# Side-chain replacements in a minibinder for a copper amine oxidase-like domain

The target was a copper amine oxidase-like N-terminal domain-containing protein from a bioreactor metagenome, possibly just one domain of it: MLKRKIIITIGATTMTAGTDTVTLDAPAYINADSYTMLPVRAIAESFGATVTWDAASKTVTVLSGQRIISMTIGSKTMYINGTPVAMNTAAAITSDRTFLPVRDLANALGISAINWTEASGTVTLN

The starting design was a 66-residue minibinder: MSRTFSNRLTFESAETAAERFAILKRQARELNKNGYIRMTPSLNEEDGKFYIDIDYEEFDDDDDDR

Co-folded model of the target and the binder:
Amino acid sequence: MLKRKIIITIGATTMTAGTDTVTLDAPAYINADSYTMLPVRAIAESFGATVTWDAASKTVTVLSGQRIISMTIGSKTMYINGTPVAMNTAAAITSDRTFLPVRDLANALGISAINWTEASGTVTLN
Amino acid sequence: MSRTFSNRLTFESAETAAERFAILKRQARELNKNGYIRMTPSLNEEDGKFYIDIDYEEFDDDDDDR
Repeated sequence: MLKRKIIITIGATTMTAGTDTVTLDAPAYINADSYTMLPVRAIAESFGATVTWDAASKTVTVLSGQRIISMTIGSKTMYINGTPVAMNTAAAITSDRTFLPVRDLANALGISAINWTEASGTVTLN
Repeated sequence: MSRTFSNRLTFESAETAAERFAILKRQARELNKNGYIRMTPSLNEEDGKFYIDIDYEEFDDDDDDR
């Protein structure tokens, strides 16, 4: 997996991935349960992953090297390489894009460093 | 050249396994169109448990006329 620094701010229409500026179809947001929700495809593809969607079941599969990650809208369980992983809030769809809580998305992609800047509402992933 | 990866999902019921398998087959059809990725799901049963084996192969960008 590519190693990149992701900088993404709540409500912004772009994010930074390394030296790249990436346009977001839907911005990061804070949900009703106060979890920070990040756009799955934009983040995963910035690390070189392949993302596929199934509209009938509302299921996203992410292929990232040896990782195969699956998540279904409305479910609090995602799968990493066949192992169920519980999440405190469900995978969600907003503006036709899939979102996961920041911690769970980082876990799925093997990202170990998460930083939150309260003043600006900015997430940094390493 | 290509890189290959494998994984296995485990289910306790045939119904759940069949539903998930249908999803993966649809996703494979869409992915397999692009020439960068070939995903091949296979449904298997052993000892009353159900498995979906997922093999995928990523192709070099030299093979990637989209």

The site lay across the target's strands and adjoining loops. The binder's first helix covered target T52, D54, S57, T59 and T61, while its strands and a loop met target T50, L63, G65, Q66, I68, N81 and G82.

All structures and binding changes here were computed from modelled interfaces, not measured. Each candidate was compared with the working design, the best one up to that point.

## R20->N/Y56->H

The way I see it, R20->N/Y56->H was a large loss for predicted binding. The binder's helical R20 had hydrogen-bonded to target S70, while its strand residue Y56 lay against target L63 and hydrogen-bonded to the G65 backbone. Both replacements shortened the reach, and no reliable pose emerged. Either could have been responsible.

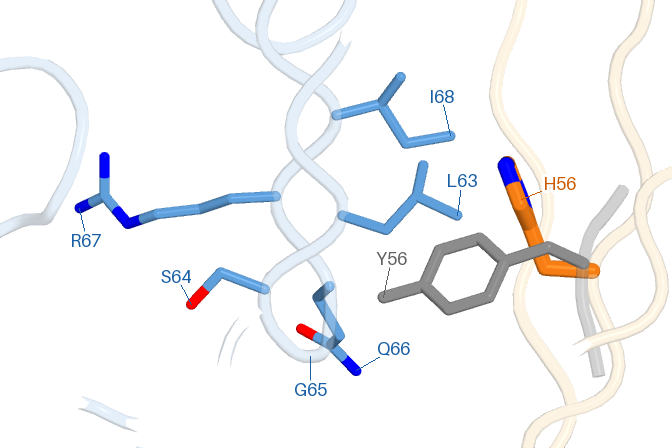
Y56->H near target L63, G65 and Q66, overlaid on the earlier pose, with the old side chain gray, the new one orange and target residues blue. Throughout, dashed lines are the polar contacts of just the one model drawn; a bond that most other predictions lack is treated as absent in the text.

## E58->L

With E58->L, the binder appeared to bind much less tightly in the model, which could not place it with confidence. E58, on the binder's fourth strand, had made no consistent target contact, so the contacts did not explain the cost of trading its charge for a hydrophobic group.

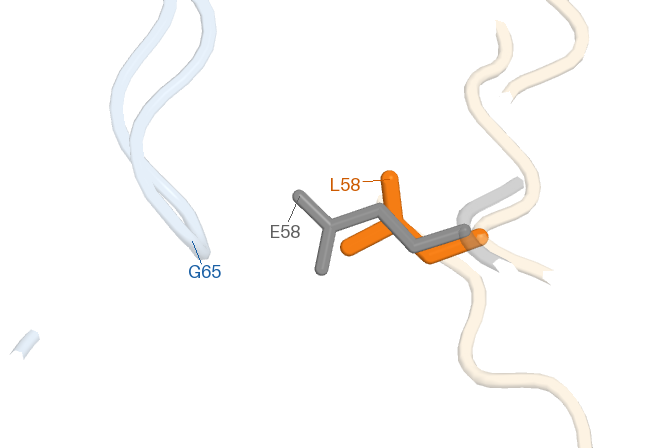
E58->L near target G65, overlaid on the earlier pose.

## I23->T

My note on I23->T: it made predicted binding far worse. The binder's I23 had reached from the helix to target D54, S57 and T59, and the candidate had no dependable pose. Even polar residues offer carbon surfaces to pack against, and the smaller, more polar threonine probably covered them poorly.

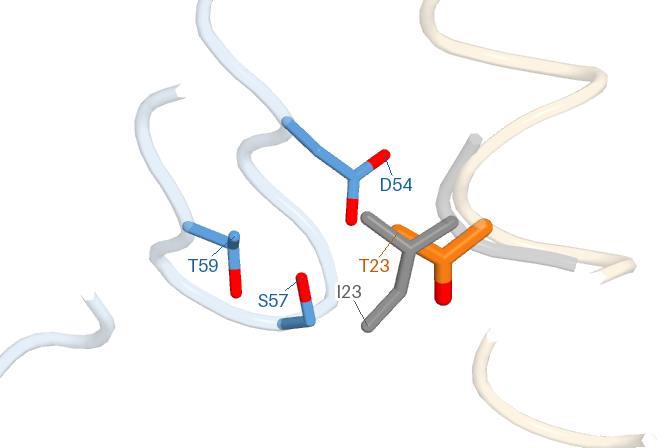
I23->T beside target D54, S57 and T59, overlaid on the earlier pose.

## N7->P/T10->A

As I read it, N7->P/T10->A was a gain for predicted binding, and it became the working design. The binder's loop residue N7 had touched target I68 and hydrogen-bonded to N81. In a shifted pose, P7 rested on target Q66, R67 and I68. Binder A10 formed a backbone-to-backbone hydrogen bond with target N81, where T10 had had no stable contact.

Binder R3 also gained hydrogen bonds to target G48 and T50, while binder I37 and M39 lost their packing. Proline may have stiffened the loop, but neither replacement was tried alone.

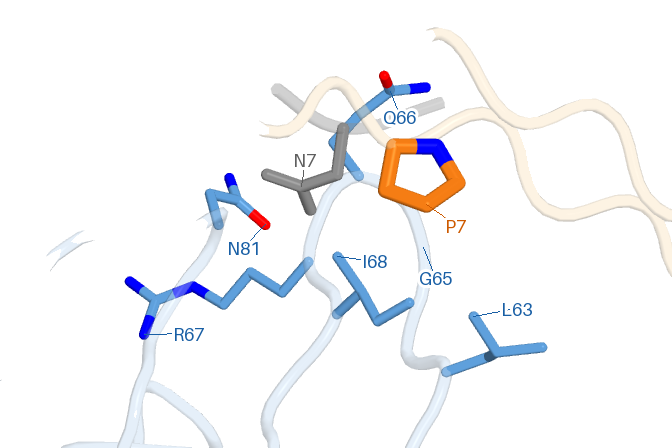
N7->P among target Q66, R67, I68 and N81, with the old binder overlaid on the new pose.

## F5->Y

With F5->Y, the binder was predicted to hold the target more tightly, and the replacement was kept. On the binder's first strand, F5 had lain against target T50, L63 and S64, whereas Y5 lay against G65 and Q66. The added hydroxyl may have suited this more polar loop.

Binder S6 gained a backbone hydrogen bond to target Q66, and binder Y56 recovered its bond to the G65 backbone, although R3's bonds disappeared.

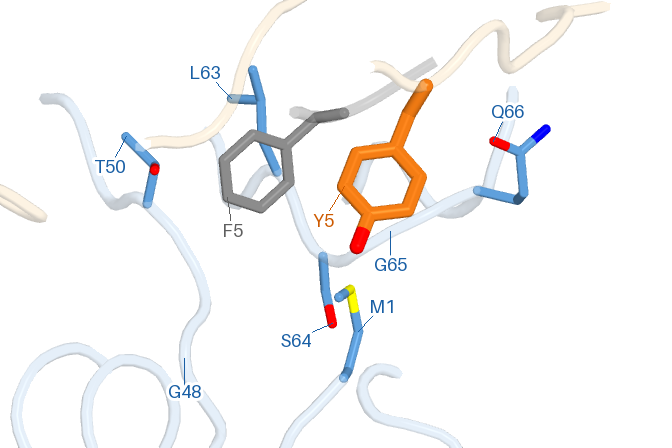
F5->Y with target T50, L63, S64, G65 and Q66.

## I23->L/Q27->E

The verdict on I23->L/Q27->E was much weaker predicted binding, with no convincing pose. Next to I23 on the binder's helix, Q27 had packed against target T52, W53 and D54 and hydrogen-bonded to T61 and the T59 backbone. Glutamate lacks the amide's hydrogen-bond donor and would put negative charge near target D54. Leucine's different branching could also have disturbed I23's packing.

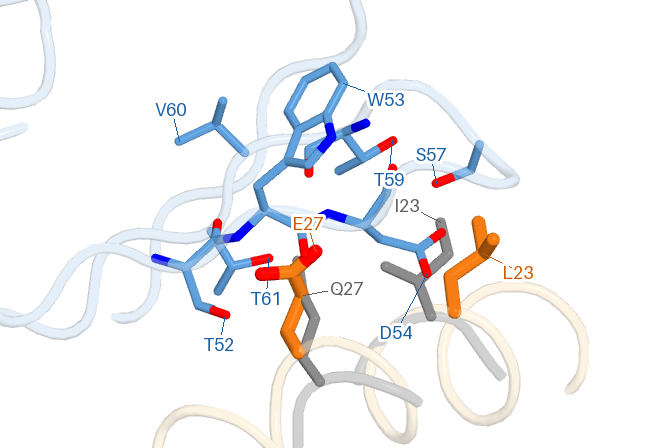
I23->L/Q27->E facing target T52, D54, T59 and T61, overlaid on the earlier pose.

## L9->I/R20->I

To my eye, L9->I/R20->I was a heavy loss for predicted binding. The binder's strand residue L9 had contacted target I68 and N81, while R20 bonded to target S70 and leaned on Y79. The pose became uncertain. Isoleucine branches close to the backbone and may have fitted poorly at either position.

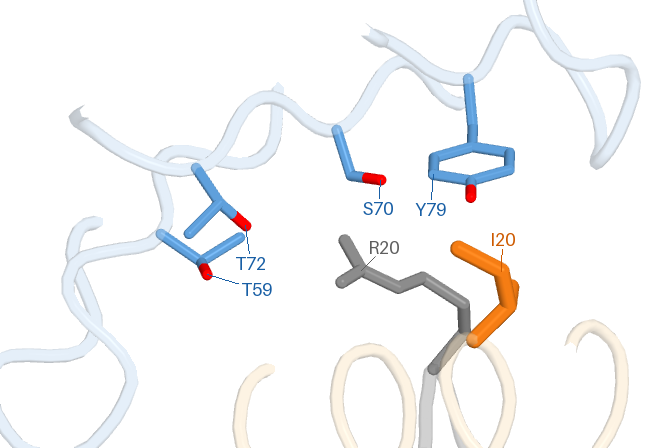
R20->I near target T59, S70, T72 and Y79.

## F11->L

With F11->L, the modelled binder seemed to grip far less tightly and found no clear pose. F11, on its second strand, had rested on target G82. Glycine leaves its backbone exposed, and a flat ring probably covered it better than a branched side chain could.

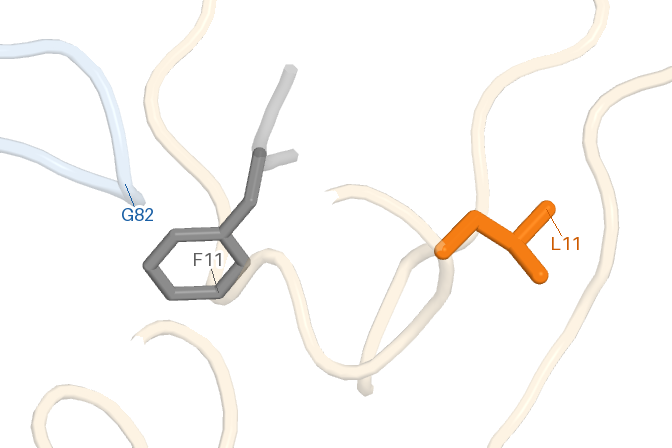
F11->L beside target G82, overlaid on the earlier pose.

## L9->V

My note on L9->V: it left predicted binding far worse, with the binder's placement unresolved. Valine kept the position hydrophobic but was probably too short to bridge target I68 and N81 as L9 had. Like the earlier isoleucine, it also moved the branch toward the backbone.

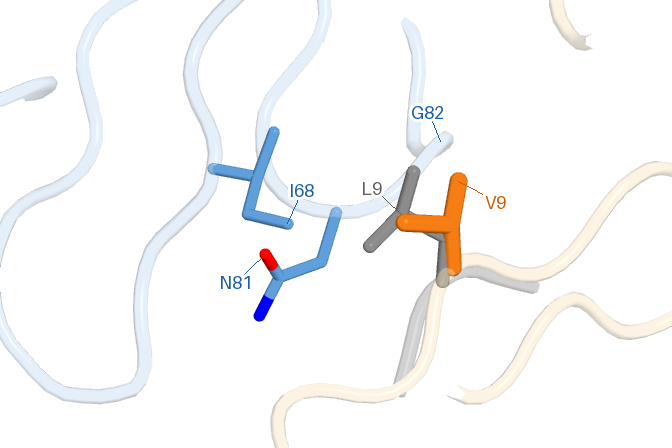
L9->V near target I68, N81 and G82.

## Y5->H/R26->K

The way I see it, Y5->H/R26->K was a major loss for predicted binding. Binder Y5 had covered target G65 and Q66, and the helical R26 had formed a salt bridge with target D54. No trustworthy pose remained. Histidine offers a smaller ring, and lysine keeps the charge without arginine's broad hydrogen-bonding group, so either might have mattered.

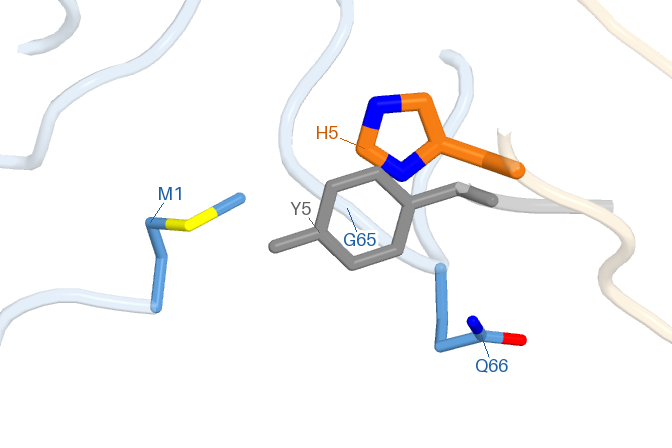
Y5->H with target M1, G65 and Q66.

## I54->V

With I54->V, the binder was predicted to bind much more tightly, making this the working design. The residue, on the binder's fourth strand, touched target I68 both before and after. Around it, binder L31 and I37 gained packing on target T50, and binder M39 took over from L31 on target L63. Binder R20 lost its bond to target S70. Removing a methyl group may have let the surfaces settle together better.

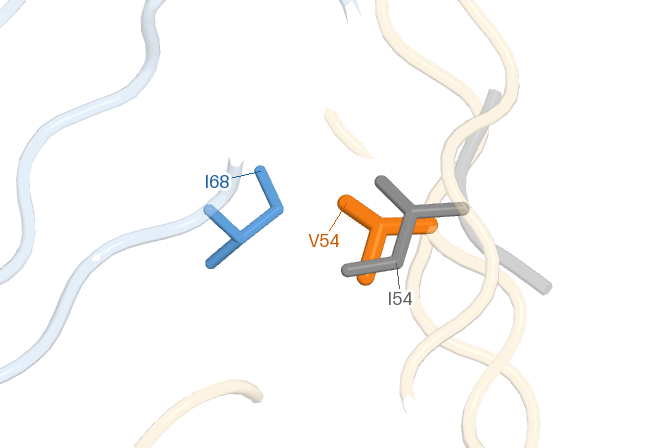
I54->V beside target I68.

## V54->N

The verdict on V54->N was far poorer predicted binding, without a credible pose. Binder V54 had given target I68 a hydrophobic partner. Asparagine is similar in size, but its amide would probably have been buried there without hydrogen bonds.

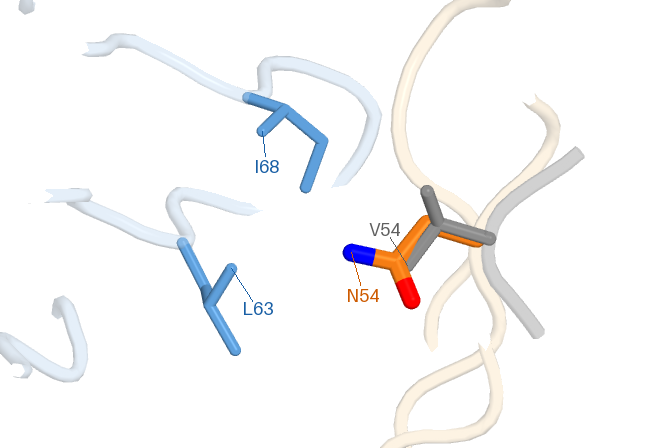
V54->N near target L63 and I68, overlaid on the earlier pose.

## M1->Q/R20->H

As I read it, M1->Q/R20->H was a gain for predicted binding, and both replacements were carried forward. The binder's first residue made no lasting target contact in either form, and H20 packed against target Y79 as R20 had. Histidine's ring might suit that aromatic neighbor, but the unchanged contacts neither explained the gain nor showed which replacement supplied it.

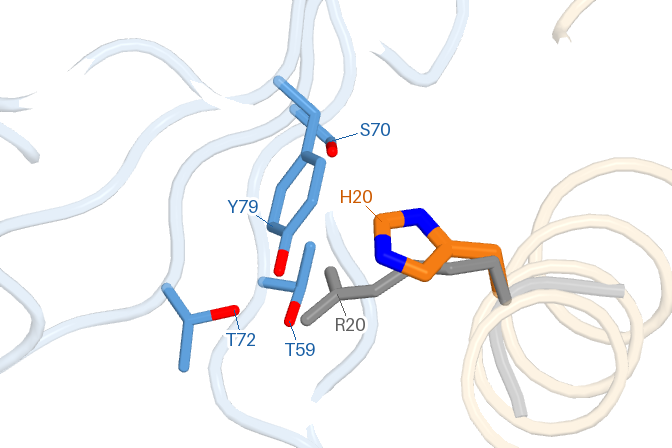
R20->H near target T59, S70, T72 and Y79.

## V54->F

With V54->F, the binder appeared to bind less tightly in the model. F54 kept valine's contact with target I68 and also reached L63, but binder M39 lost its own contact with L63. Binder T16 picked up target Y79. The bulky ring may have crowded a space that valine already filled well.

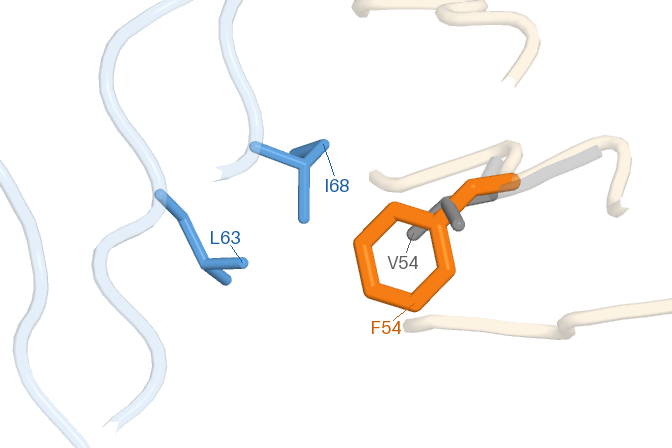
V54->F beside target L63 and I68.

## S6->T/L31->R

My note on S6->T/L31->R: it made predicted binding much worse. The binder's loop residue S6 had made a backbone hydrogen bond to target Q66, which T6 only grazed. On the helix, R31 still touched target T52 as L31 had, and R26 gained contact with target A56. The lost bond or the charge replacing a hydrophobic side chain could each have contributed.

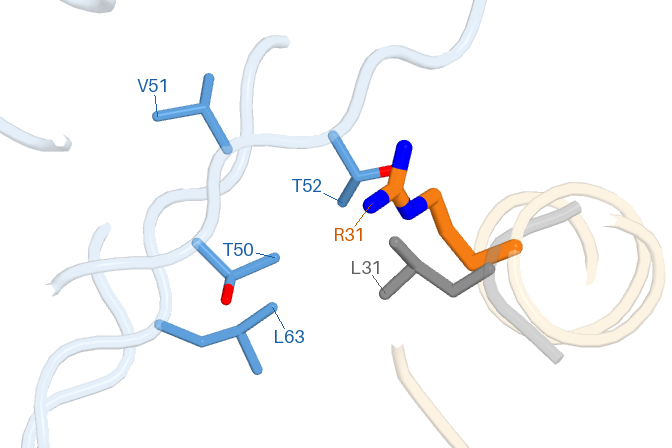
L31->R near target T50, V51, T52 and L63.

## F11->H

To my eye, F11->H was a loss for predicted binding. Binder H11 still rested on target G82. Farther away, binder Q27 gained a hydrogen bond to target D54 but lost its W53 packing and T59 backbone bond, and binder R26 stopped packing against D54. A ring seemed to preserve the G82 contact, although the smaller, more polar one served less well.

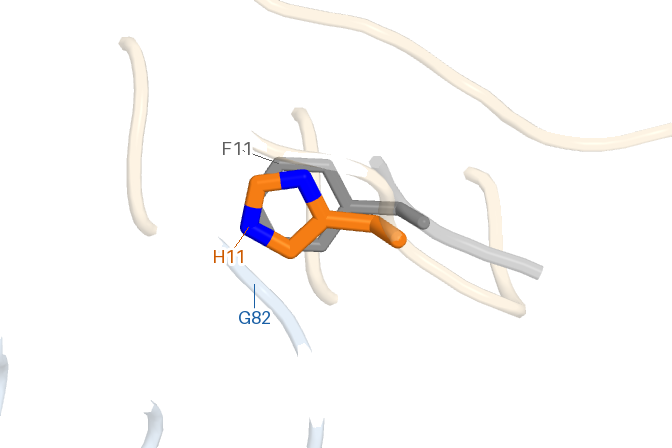
F11->H beside target G82.

## The best design overall

The best design carried M1->Q/F5->Y/N7->P/T10->A/R20->H/I54->V. It had a confidently modelled interface and was predicted to bind far better than the start: QSRTYSPRLAFESAETAAEHFAILKRQARELNKNGYIRMTPSLNEEDGKFYIDVDYEEFDDDDDDR

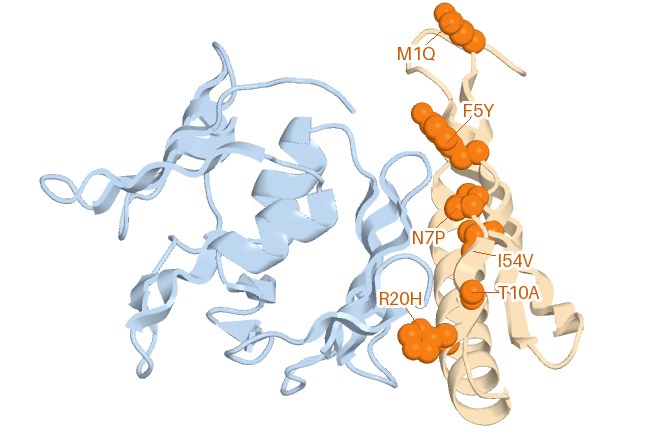
The final complex, with the target pale blue, the binder pale orange and side chains that differ from the start as orange spheres.

## What the predictions favored

Against target I68, the predictions favored a small hydrophobic residue at binder position 54: valine beat isoleucine, phenylalanine and asparagine. Nearby, they favored leucine at 9, phenylalanine at 11 over target G82, and tyrosine at 5 against target G65 and Q66. P7 and A10 helped as a pair, with the backbones of binder residues 6 and 10 bonding to target Q66 and N81.

On the binder's helix, the favored design kept hydrophobic I23 over target D54, S57 and T59. It also had R26 paired with target D54, Q27 bonded to T59 and T61, L31 on T52 and H20 on Y79, though these four were only changed in pairs with other residues. Binder I37, M39 and Y56 covered target T50 and L63, and E58 ended up hydrogen-bonded to T50.

The predictions argued against bulk or polarity at binder position 54, shortening L9 or I23, replacing F11 with leucine or histidine, and putting leucine at 58. Even chemically conservative replacements moved predicted binding a long way, so this target appeared to want a close match in shape as well as chemistry.